Engineer: The target is a class I SAM-dependent RNA methyltransferase from Streptomyces, possibly a single domain of it.

Target sequence: VRAVMLGLLPRKNDMALDLYCGVGLFAGAIGQRIGEKGAVLGIESGKRAVEDARHNLKDLDRVRIEHGKVDQVLPRTGITECDLIVLDPPRAGAGKATVKHLSSLGARRIAYVACDPAALARDLAYFRDGGYRVRTLRAFDLFPMTHHVECVAILEPIK

Starting minibinder sequence: MMTPEEALEYHKKKFKEEYGSNEYDDYIFEILKELVKILKKKGKSPENIREMVKKAIKSIGKER

Backbone model:
Amino acid sequence: VRAVMLGLLPRKNDMALDLYCGVGLFAGAIGQRIGEKGAVLGIESGKRAVEDARHNLKDLDRVRIEHGKVDQVLPRTGITECDLIVLDPPRAGAGKATVKHLSSLGARRIAYVACDPAALARDLAYFRDGGYRVRTLRAFDLFPMTHHVECVAILEPIK
Amino acid sequence: MMTPEEALEYHKKKFKEEYGSNEYDDYIFEILKELVKILKKKGKSPENIREMVKKAIKSIGKER
Repeated sequence: VRAVMLGLLPRKNDMALDLYCGVGLFAGAIGQRIGEKGAVLGIESGKRAVEDARHNLKDLDRVRIEHGKVDQVLPRTGITECDLIVLDPPRAGAGKATVKHLSSLGARRIAYVACDPAALARDLAYFRDGGYRVRTLRAFDLFPMTHHVECVAILEPIK
Repeated sequence: MMTPEEALEYHKKKFKEEYGSNEYDDYIFEILKELVKILKKKGKSPENIREMVKKAIKSIGKER
């Protein structure tokens, strides 16, 4: 959470997306910083995770969690711009179409949380085509007894 | 045994010989190179890093 929040640096009145949000850790952290005029939309396909996220975030009236697949829900929202995006996609990655859509929203910072290096590298290449460069890339060994490593890439517009 | 950096260059060269490459492939290789540096600093074993590189480049080839 700390690396993501330090990379995003939420401001008062920010509009943020938390994609593949799980139980809403990032949505909650962002929601606590954006004030009454800001908003966070979380999107998650797991029904139980959505239920948990809504319970966990019930006191943050500027945070909303939508149940569904990102590629189906996000176009339906009518959102054309936002200030911040965080995504934690599955092992296969977010995919070219989703990344192209996210790149069109004009976010000043994007945080990509990854568990698979190939998917990370492919999606970062898609983001670069969409006008975003990697500002920082960090790795974390969350489970020292395993081979699993999580990465956090912070992206910013090339300009 | 190859270092992780040498393994990356080896698999990258084999990929280019078999498939060629484009701007996306080249950028992917640059990201993997940065990941190798990071994981080496974190103390991940050379064998694990080499396997990560091999699997990642092979996965990219499957998209072809």

Analyst: All structures here, and all verdicts on whether binding rises, falls or holds, come from computation rather than measurement.

Engineer: The starting binder is our reference, the design to beat. What does L35Q+N48L do? L35, in its second helix, packs against target P117 and L137, and N48, in its third, against target H147.

Analyst: The design is predicted to bind far worse, with no reliable placement on the target. Glutamine may sit poorly between hydrophobic residues, but either mutation could be responsible.

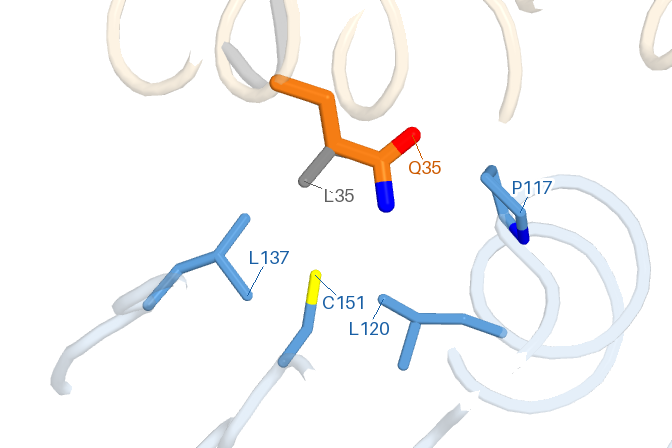
L35Q overlaid on the reference pose, with the old side chain gray, the new one orange, and target P117, L120, L137 and C151 blue. Each close-up shows one of several predicted models, with close polar atoms joined by dashes; a bond that most other predictions lack is treated as absent in the text.

Engineer: And K37R? Binder K37, in helix 2, has no lasting contact with the target.

Analyst: The predicted effect is negative. Arginine finds no steady partner either, while binder K44 gains a hydrogen bond to the backbone of target F143. These contacts don't explain the decline.

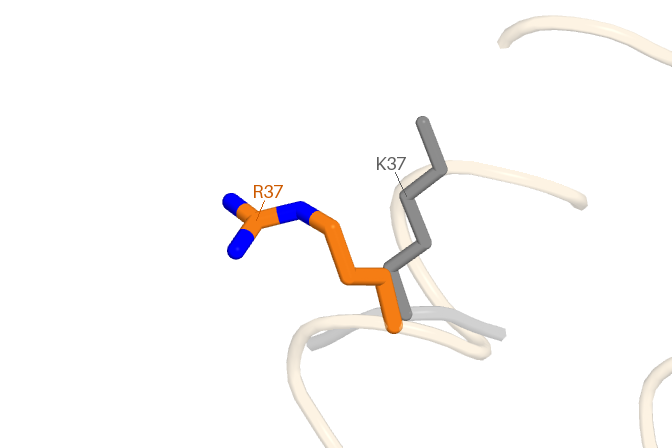
K37R, with no target residue near enough to draw.

Engineer: What about I31L+I38L, both in helix 2? I31 lies against target A121 and L124, and I38 against L137 and A139.

Analyst: Predicted binding is much worse, and the binder's position becomes uncertain. Leucine is similarly hydrophobic but branches farther from the backbone, so shape may matter at one or both sites.

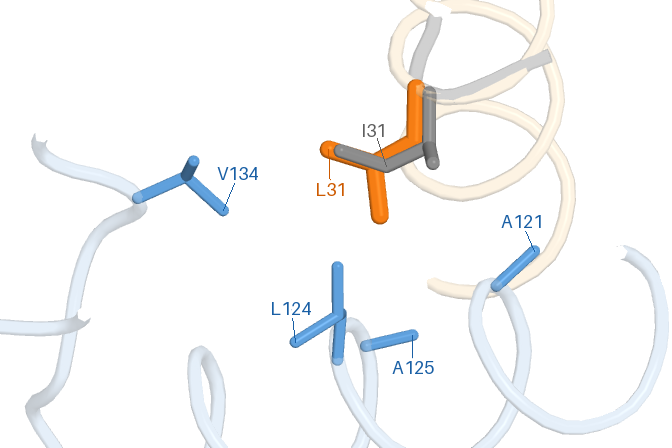
I31L beside target A121, L124, A125 and V134.

Engineer: Take Y24E. This helix 2 tyrosine packs against target A125 and D129 and hydrogen-bonds to D129.

Analyst: It is predicted to bind better, so Y24E enters the reference. The glutamate sits near the like charge of D129, which hardly explains a gain. Binder L32 now reaches target P117, so losing the ring may let the helix settle differently.

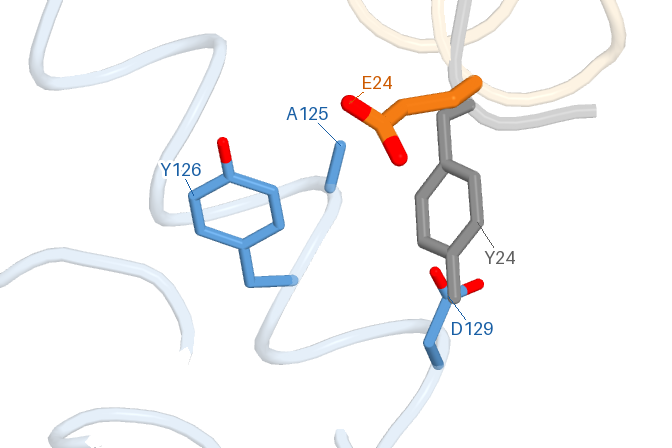
Y24E with target A125, Y126 and D129.

Engineer: How does E24K+I31L fare? E24 neighbors target D129, and I31 rests on target A121 and L124.

Analyst: The predicted effect is strongly negative. K24 forms a salt bridge with D129 and packs against A125 and Y126, and L31 keeps the isoleucine's partners. But binder Y27, L32 and E34 lose target L124, P117 and L137, respectively. The new bridge may not make up for looser packing along the helix. I31L is suspect, having appeared in an earlier large drop, though it isn't isolated.

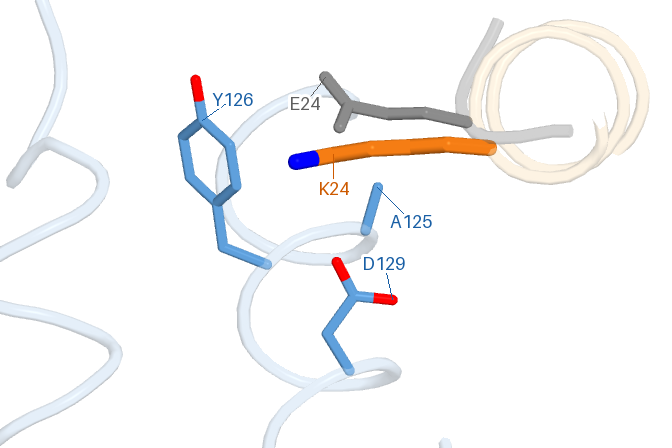
E24K with target A125, Y126 and D129.

Engineer: Consider I28A+S45P. I28, in helix 2, touches target A121 and R122, while S45, in the following loop, has no steady partner.

Analyst: The predicted effect is positive, and both mutations are carried forward. A28 keeps only A121, and P45 packs against target M145. Binder N48 also packs there, moving its hydrogen bond from the backbone of T146 to that of M145, and binder E24 gains a salt bridge with target K96. Binder I38 and K44 let go of target A139 and V149. A smaller side chain may seat the helix better, or proline may steady the loop; the credit can't be divided.

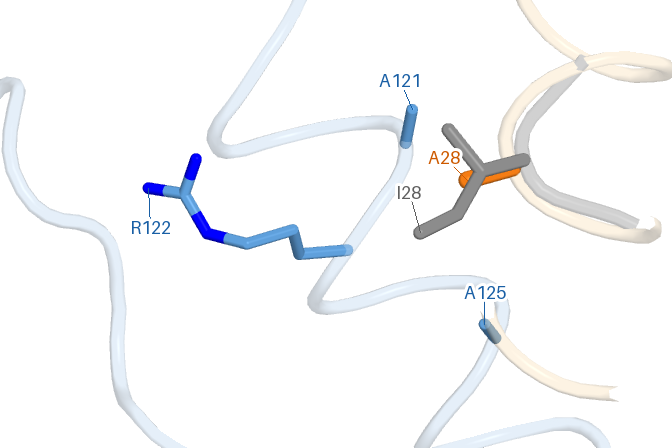
I28A with target A121, R122 and A125.

Engineer: What happens with L32Q+K55M? L32, in helix 2, covers target P117 and A121, and K55, in helix 3, leans on target H147.

Analyst: This design is predicted to bind much worse, and no dependable pose emerges. A polar amide plausibly suits that proline and alanine poorly, although K55M may contribute.

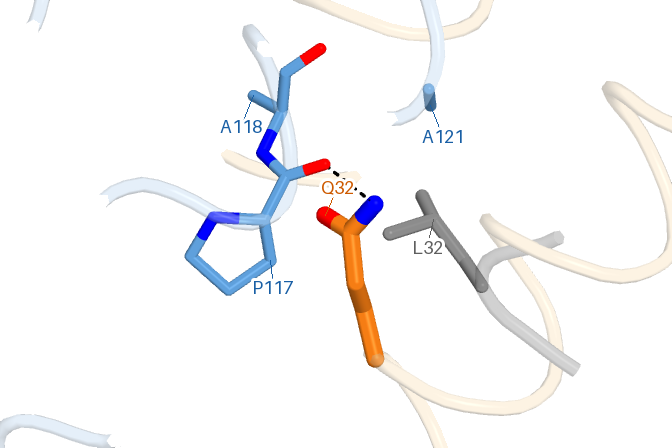
L32Q with target P117, A118 and A121.

Engineer: And M1S+I60L? M1, at the binder's tip, makes no steady contact, and I60, in helix 3, meets target A118 and R122.

Analyst: The pair is predicted to bind better, and both join the reference. S1 also has no partner, L60 keeps the same neighbors, and binder S59 loses a hydrogen bond to R122. Leucine may fit the site or favor the helix more than isoleucine, but the contacts don't explain the gain or say which mutation supplies it.

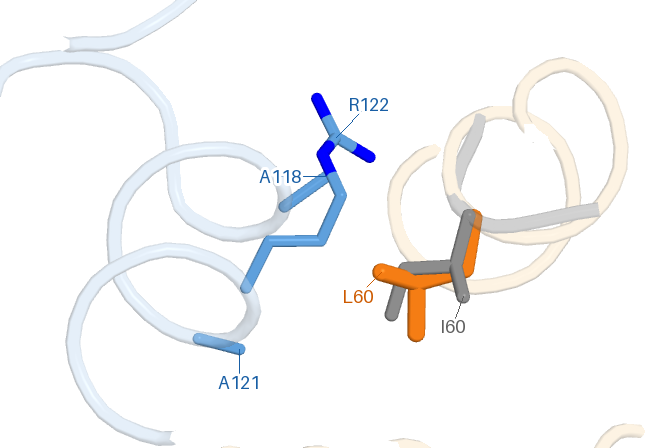
I60L with target A118, A121 and R122.

Engineer: What about E63Q? E63, at the end of helix 3, packs against target R122.

Analyst: Predicted binding is essentially unchanged, so the reference keeps E63. Glutamine hydrogen-bonds to R122, suggesting that a negative charge isn't needed here.

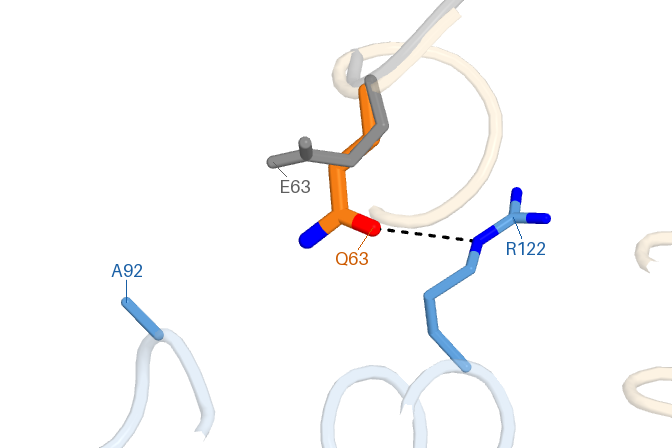
E63Q with target A92 and R122.

Engineer: Take L35W+I38F. In the reference, L35 contacts target P117 and C151, and I38 contacts target L137.

Analyst: The predicted effect is heavily negative, leaving no trustworthy pose. Both side chains stay hydrophobic but become bulkier, and one or both rings probably crowd the target surface.

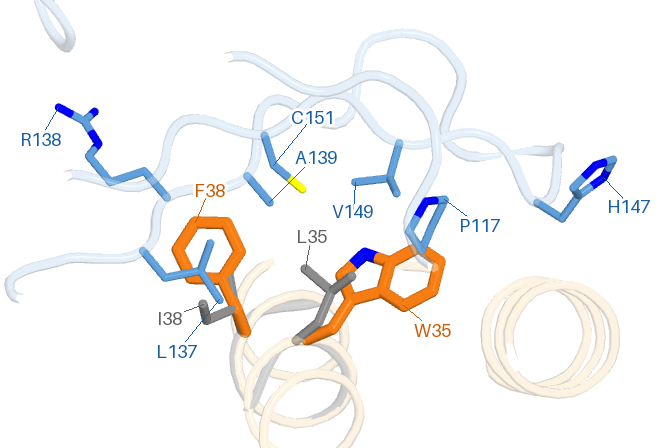
L35W+I38F overlaid on the reference pose, near target P117, L137, A139, V149 and C151.

Engineer: How about E24I+A28L? E24 bridges to target K96, packs against Y126 and lies near D129, while A28 touches target A121.

Analyst: It is predicted to bind far worse, and the complex can't be modelled with confidence. Isoleucine cannot form the salt bridge, and leucine restores bulk where the reference has little. Either could unseat the helix.

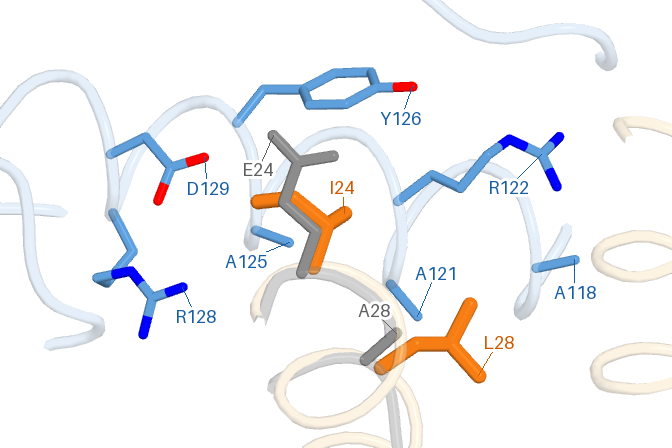
E24I+A28L overlaid on the reference pose, near target A121, R122, A125, Y126 and D129.

Engineer: What does N48E do? N48 hydrogen-bonds to the backbone of target P144 and M145 and packs against M145 and T146.

Analyst: The predicted effect is neutral, and the mutation isn't kept. E48 gives up those contacts and sits near the like charge of target D141. Binder K44 also loses its packing on target H147 and its bond to the H148 backbone. This loop network apparently matters less than it looks.

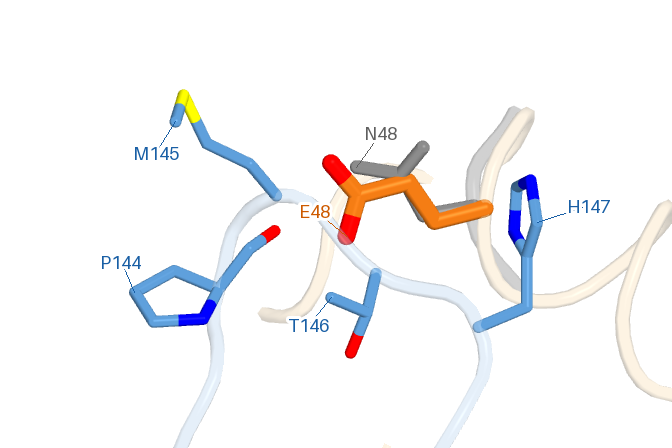
N48E with target P144, M145, T146 and H147.

Engineer: And K44Y+E63Y? K44, in the binder's loop, forms a salt bridge with target D141, packs against D141 and H147, and hydrogen-bonds to the backbone of F143, T146 and H148. E63 rests on target R122.

Analyst: The design is predicted to bind about as well, so the reference stands. Y44 packs against D141 and bonds to its backbone, while Y63 stays on R122 and bonds to the backbone of target A92. Binder E24 and D25 gain salt bridges with R122, but binder N48 loses its packing on target M145, and M52 and K55 theirs on H147. Gains and losses may cancel.

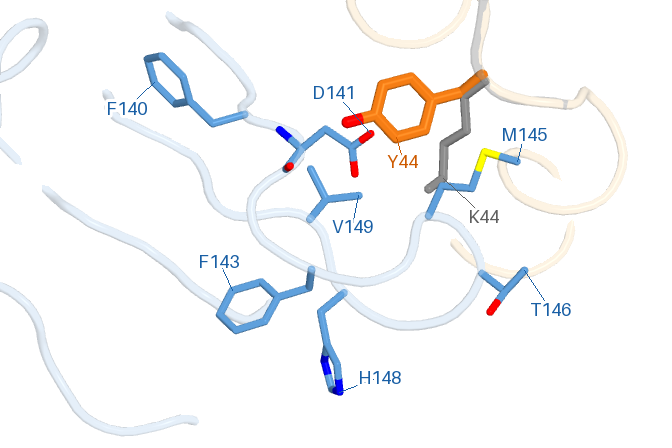
K44Y with target D141, F143, T146, H148 and V149.

Engineer: Consider N48D+K55T. N48 holds the target loop from P144 to T146, and K55 lies against target H147.

Analyst: There is little predicted change, and neither is adopted. D48 only grazes P144, T146 and H147, and T55 scarcely reaches H147. Binder K44 loses its packing on target D141 and its bond to the H148 backbone. Again, the contacts with this loop seem forgiving.

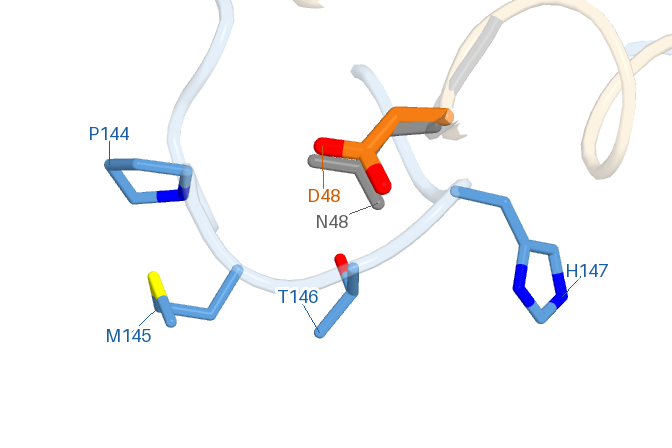
N48D with target P144, M145, T146 and H147.

Engineer: What about A28P+L35Q? A28 sits on target A121, and L35 on target P117 and C151.

Analyst: The predicted effect is sharply negative. P28 packs against A121 and A125, and Q35 touches P117 and bonds to its backbone. Binder K55 and S59 gain hydrogen bonds to target H147 and R122, but binder E24 moves away from target K96, Y126 and D129. Proline may distort the helix, and glutamine makes a hydrophobic contact polar. L35Q recurs in large drops, though never alone.

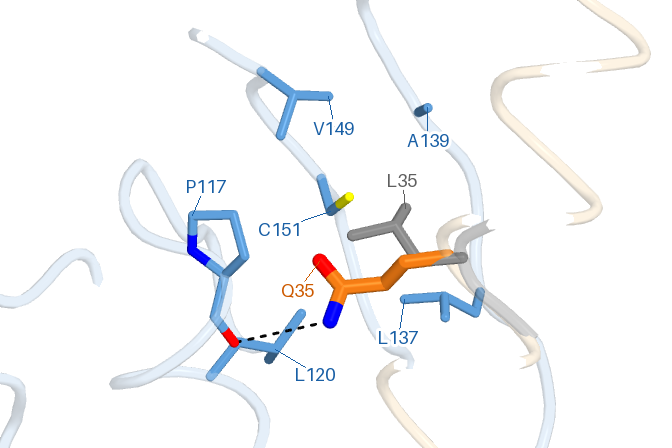
L35Q with target P117, L120, L137, V149 and C151.

Engineer: And E51D? E51, in helix 3, packs against target H147.

Analyst: Predicted binding holds level, so E51 stays. Aspartate keeps the packing and adds a hydrogen bond to H147, which may be worth little where water can compete for it.

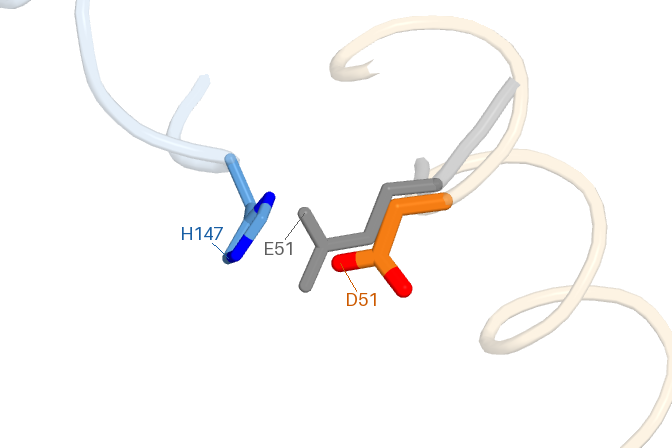
E51D beside target H147.

Engineer: How does L39T+A56V fare? L39, in helix 2, contacts target D141 and V149, and A56, in helix 3, contacts target A118.

Analyst: It is predicted to bind much worse, with no convincing docked arrangement. Threonine offers less hydrophobic surface, and valine may crowd a close contact between alanines. Both also favor helices less than the residues they replace, so the cause stays open.

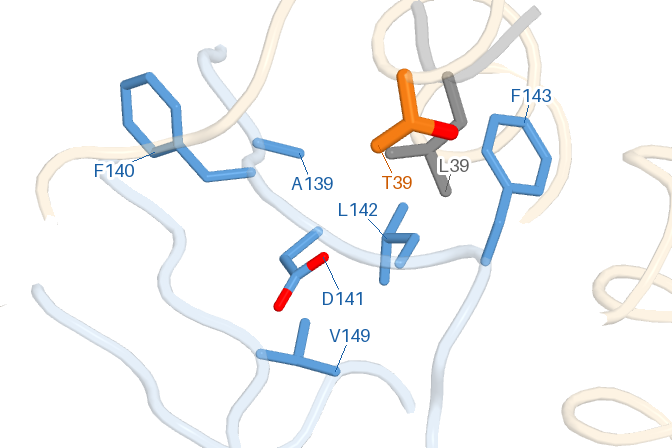
L39T with target A139, D141, F143 and V149.

Engineer: Take Y27R+L32A. Y27, in helix 2, lies across target L124, A125 and R128, and L32 covers target P117 and A121.

Analyst: The predicted effect is very negative, and where the binder sits is unclear. Arginine would bring a positive charge toward R128, and alanine could leave a gap over P117. Like L32Q, this removes hydrophobic surface at position 32, again alongside another mutation.

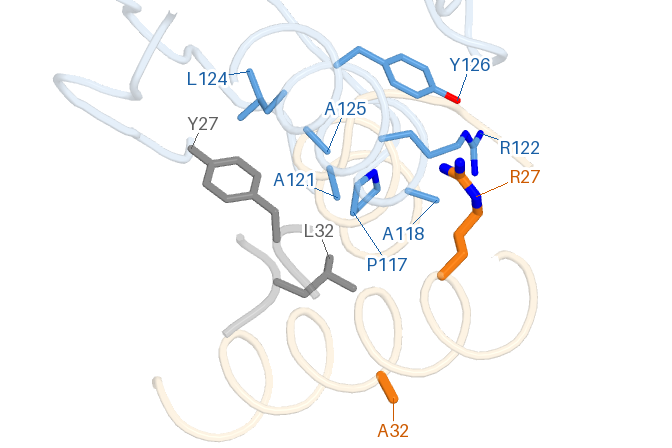
Y27R+L32A overlaid on the reference pose, near target P117, A121, L124 and A125.

Engineer: What happens with E23A+L60F? E23, in helix 2, has no steady partner, while L60 packs against target A118 and R122.

Analyst: The design is predicted to bind far worse. A23 still has no partner, F60 keeps R122 but loses A118, and the binder shifts. Binder K44 loses its packing on target H147 and its bonds to the T146 and H148 backbone. The ring may be too large for a site that accepts isoleucine and leucine, though E23A can't be excluded.

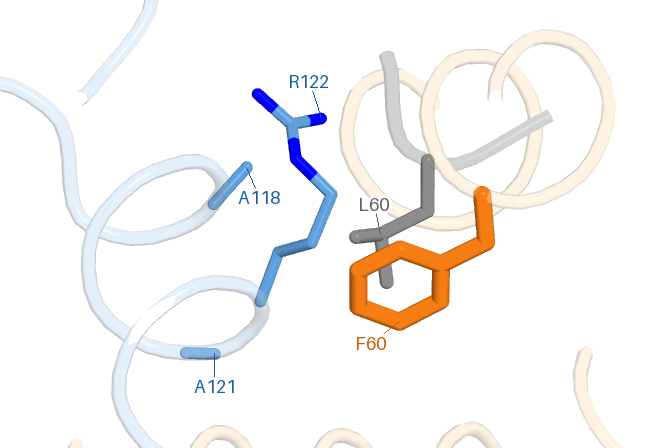
L60F with target A118, A121 and R122.

Engineer: Which design comes out best overall?

Analyst: The one carrying M1S+Y24E+I28A+S45P+I60L. It is predicted to bind far better than the start, with a confidently modelled interface.

Final sequence: SMTPEEALEYHKKKFKEEYGSNEEDDYAFEILKELVKILKKKGKPPENIREMVKKAIKSLGKER

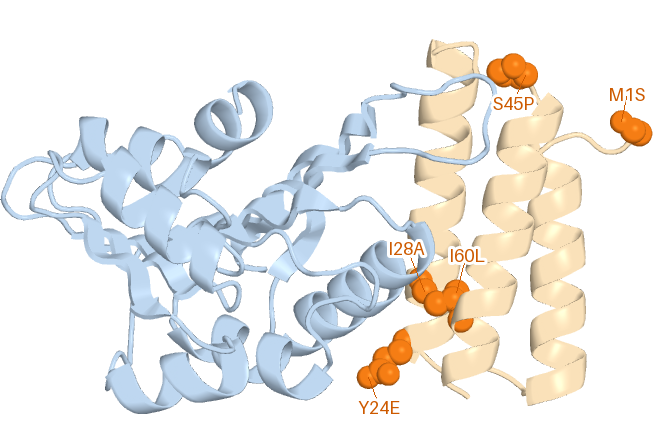
The final complex, with the target pale blue, the binder pale orange, and side chains that differ from the start as orange spheres.

Engineer: So what does this target want from a binder?

Analyst: The predictions favor a closely fitted hydrophobic face on binder helix 2. Y27, I31 and L32 cover the target helix around P117, A121 and L124, while L35, I38 and L39 reach C151, L137 and V149. Small alanines at binder positions 28 and 56 and leucine at 60 complete the fit over target A121, A118 and R122. Glutamate is preferred to tyrosine at binder position 24, where it ends up paired with target K96, and proline at 45 rests on target M145.

Binder positions 44, 48, 51, 55 and 63 accept some substitutions with little predicted change, so their polar contacts appear negotiable. The predictions argue against K37R and against adding polar groups, bulky rings, different branching or proline to the hydrophobic face of helix 2. Those warnings about the face come from paired mutations, so they are firmer for the surface as a whole than for any single position.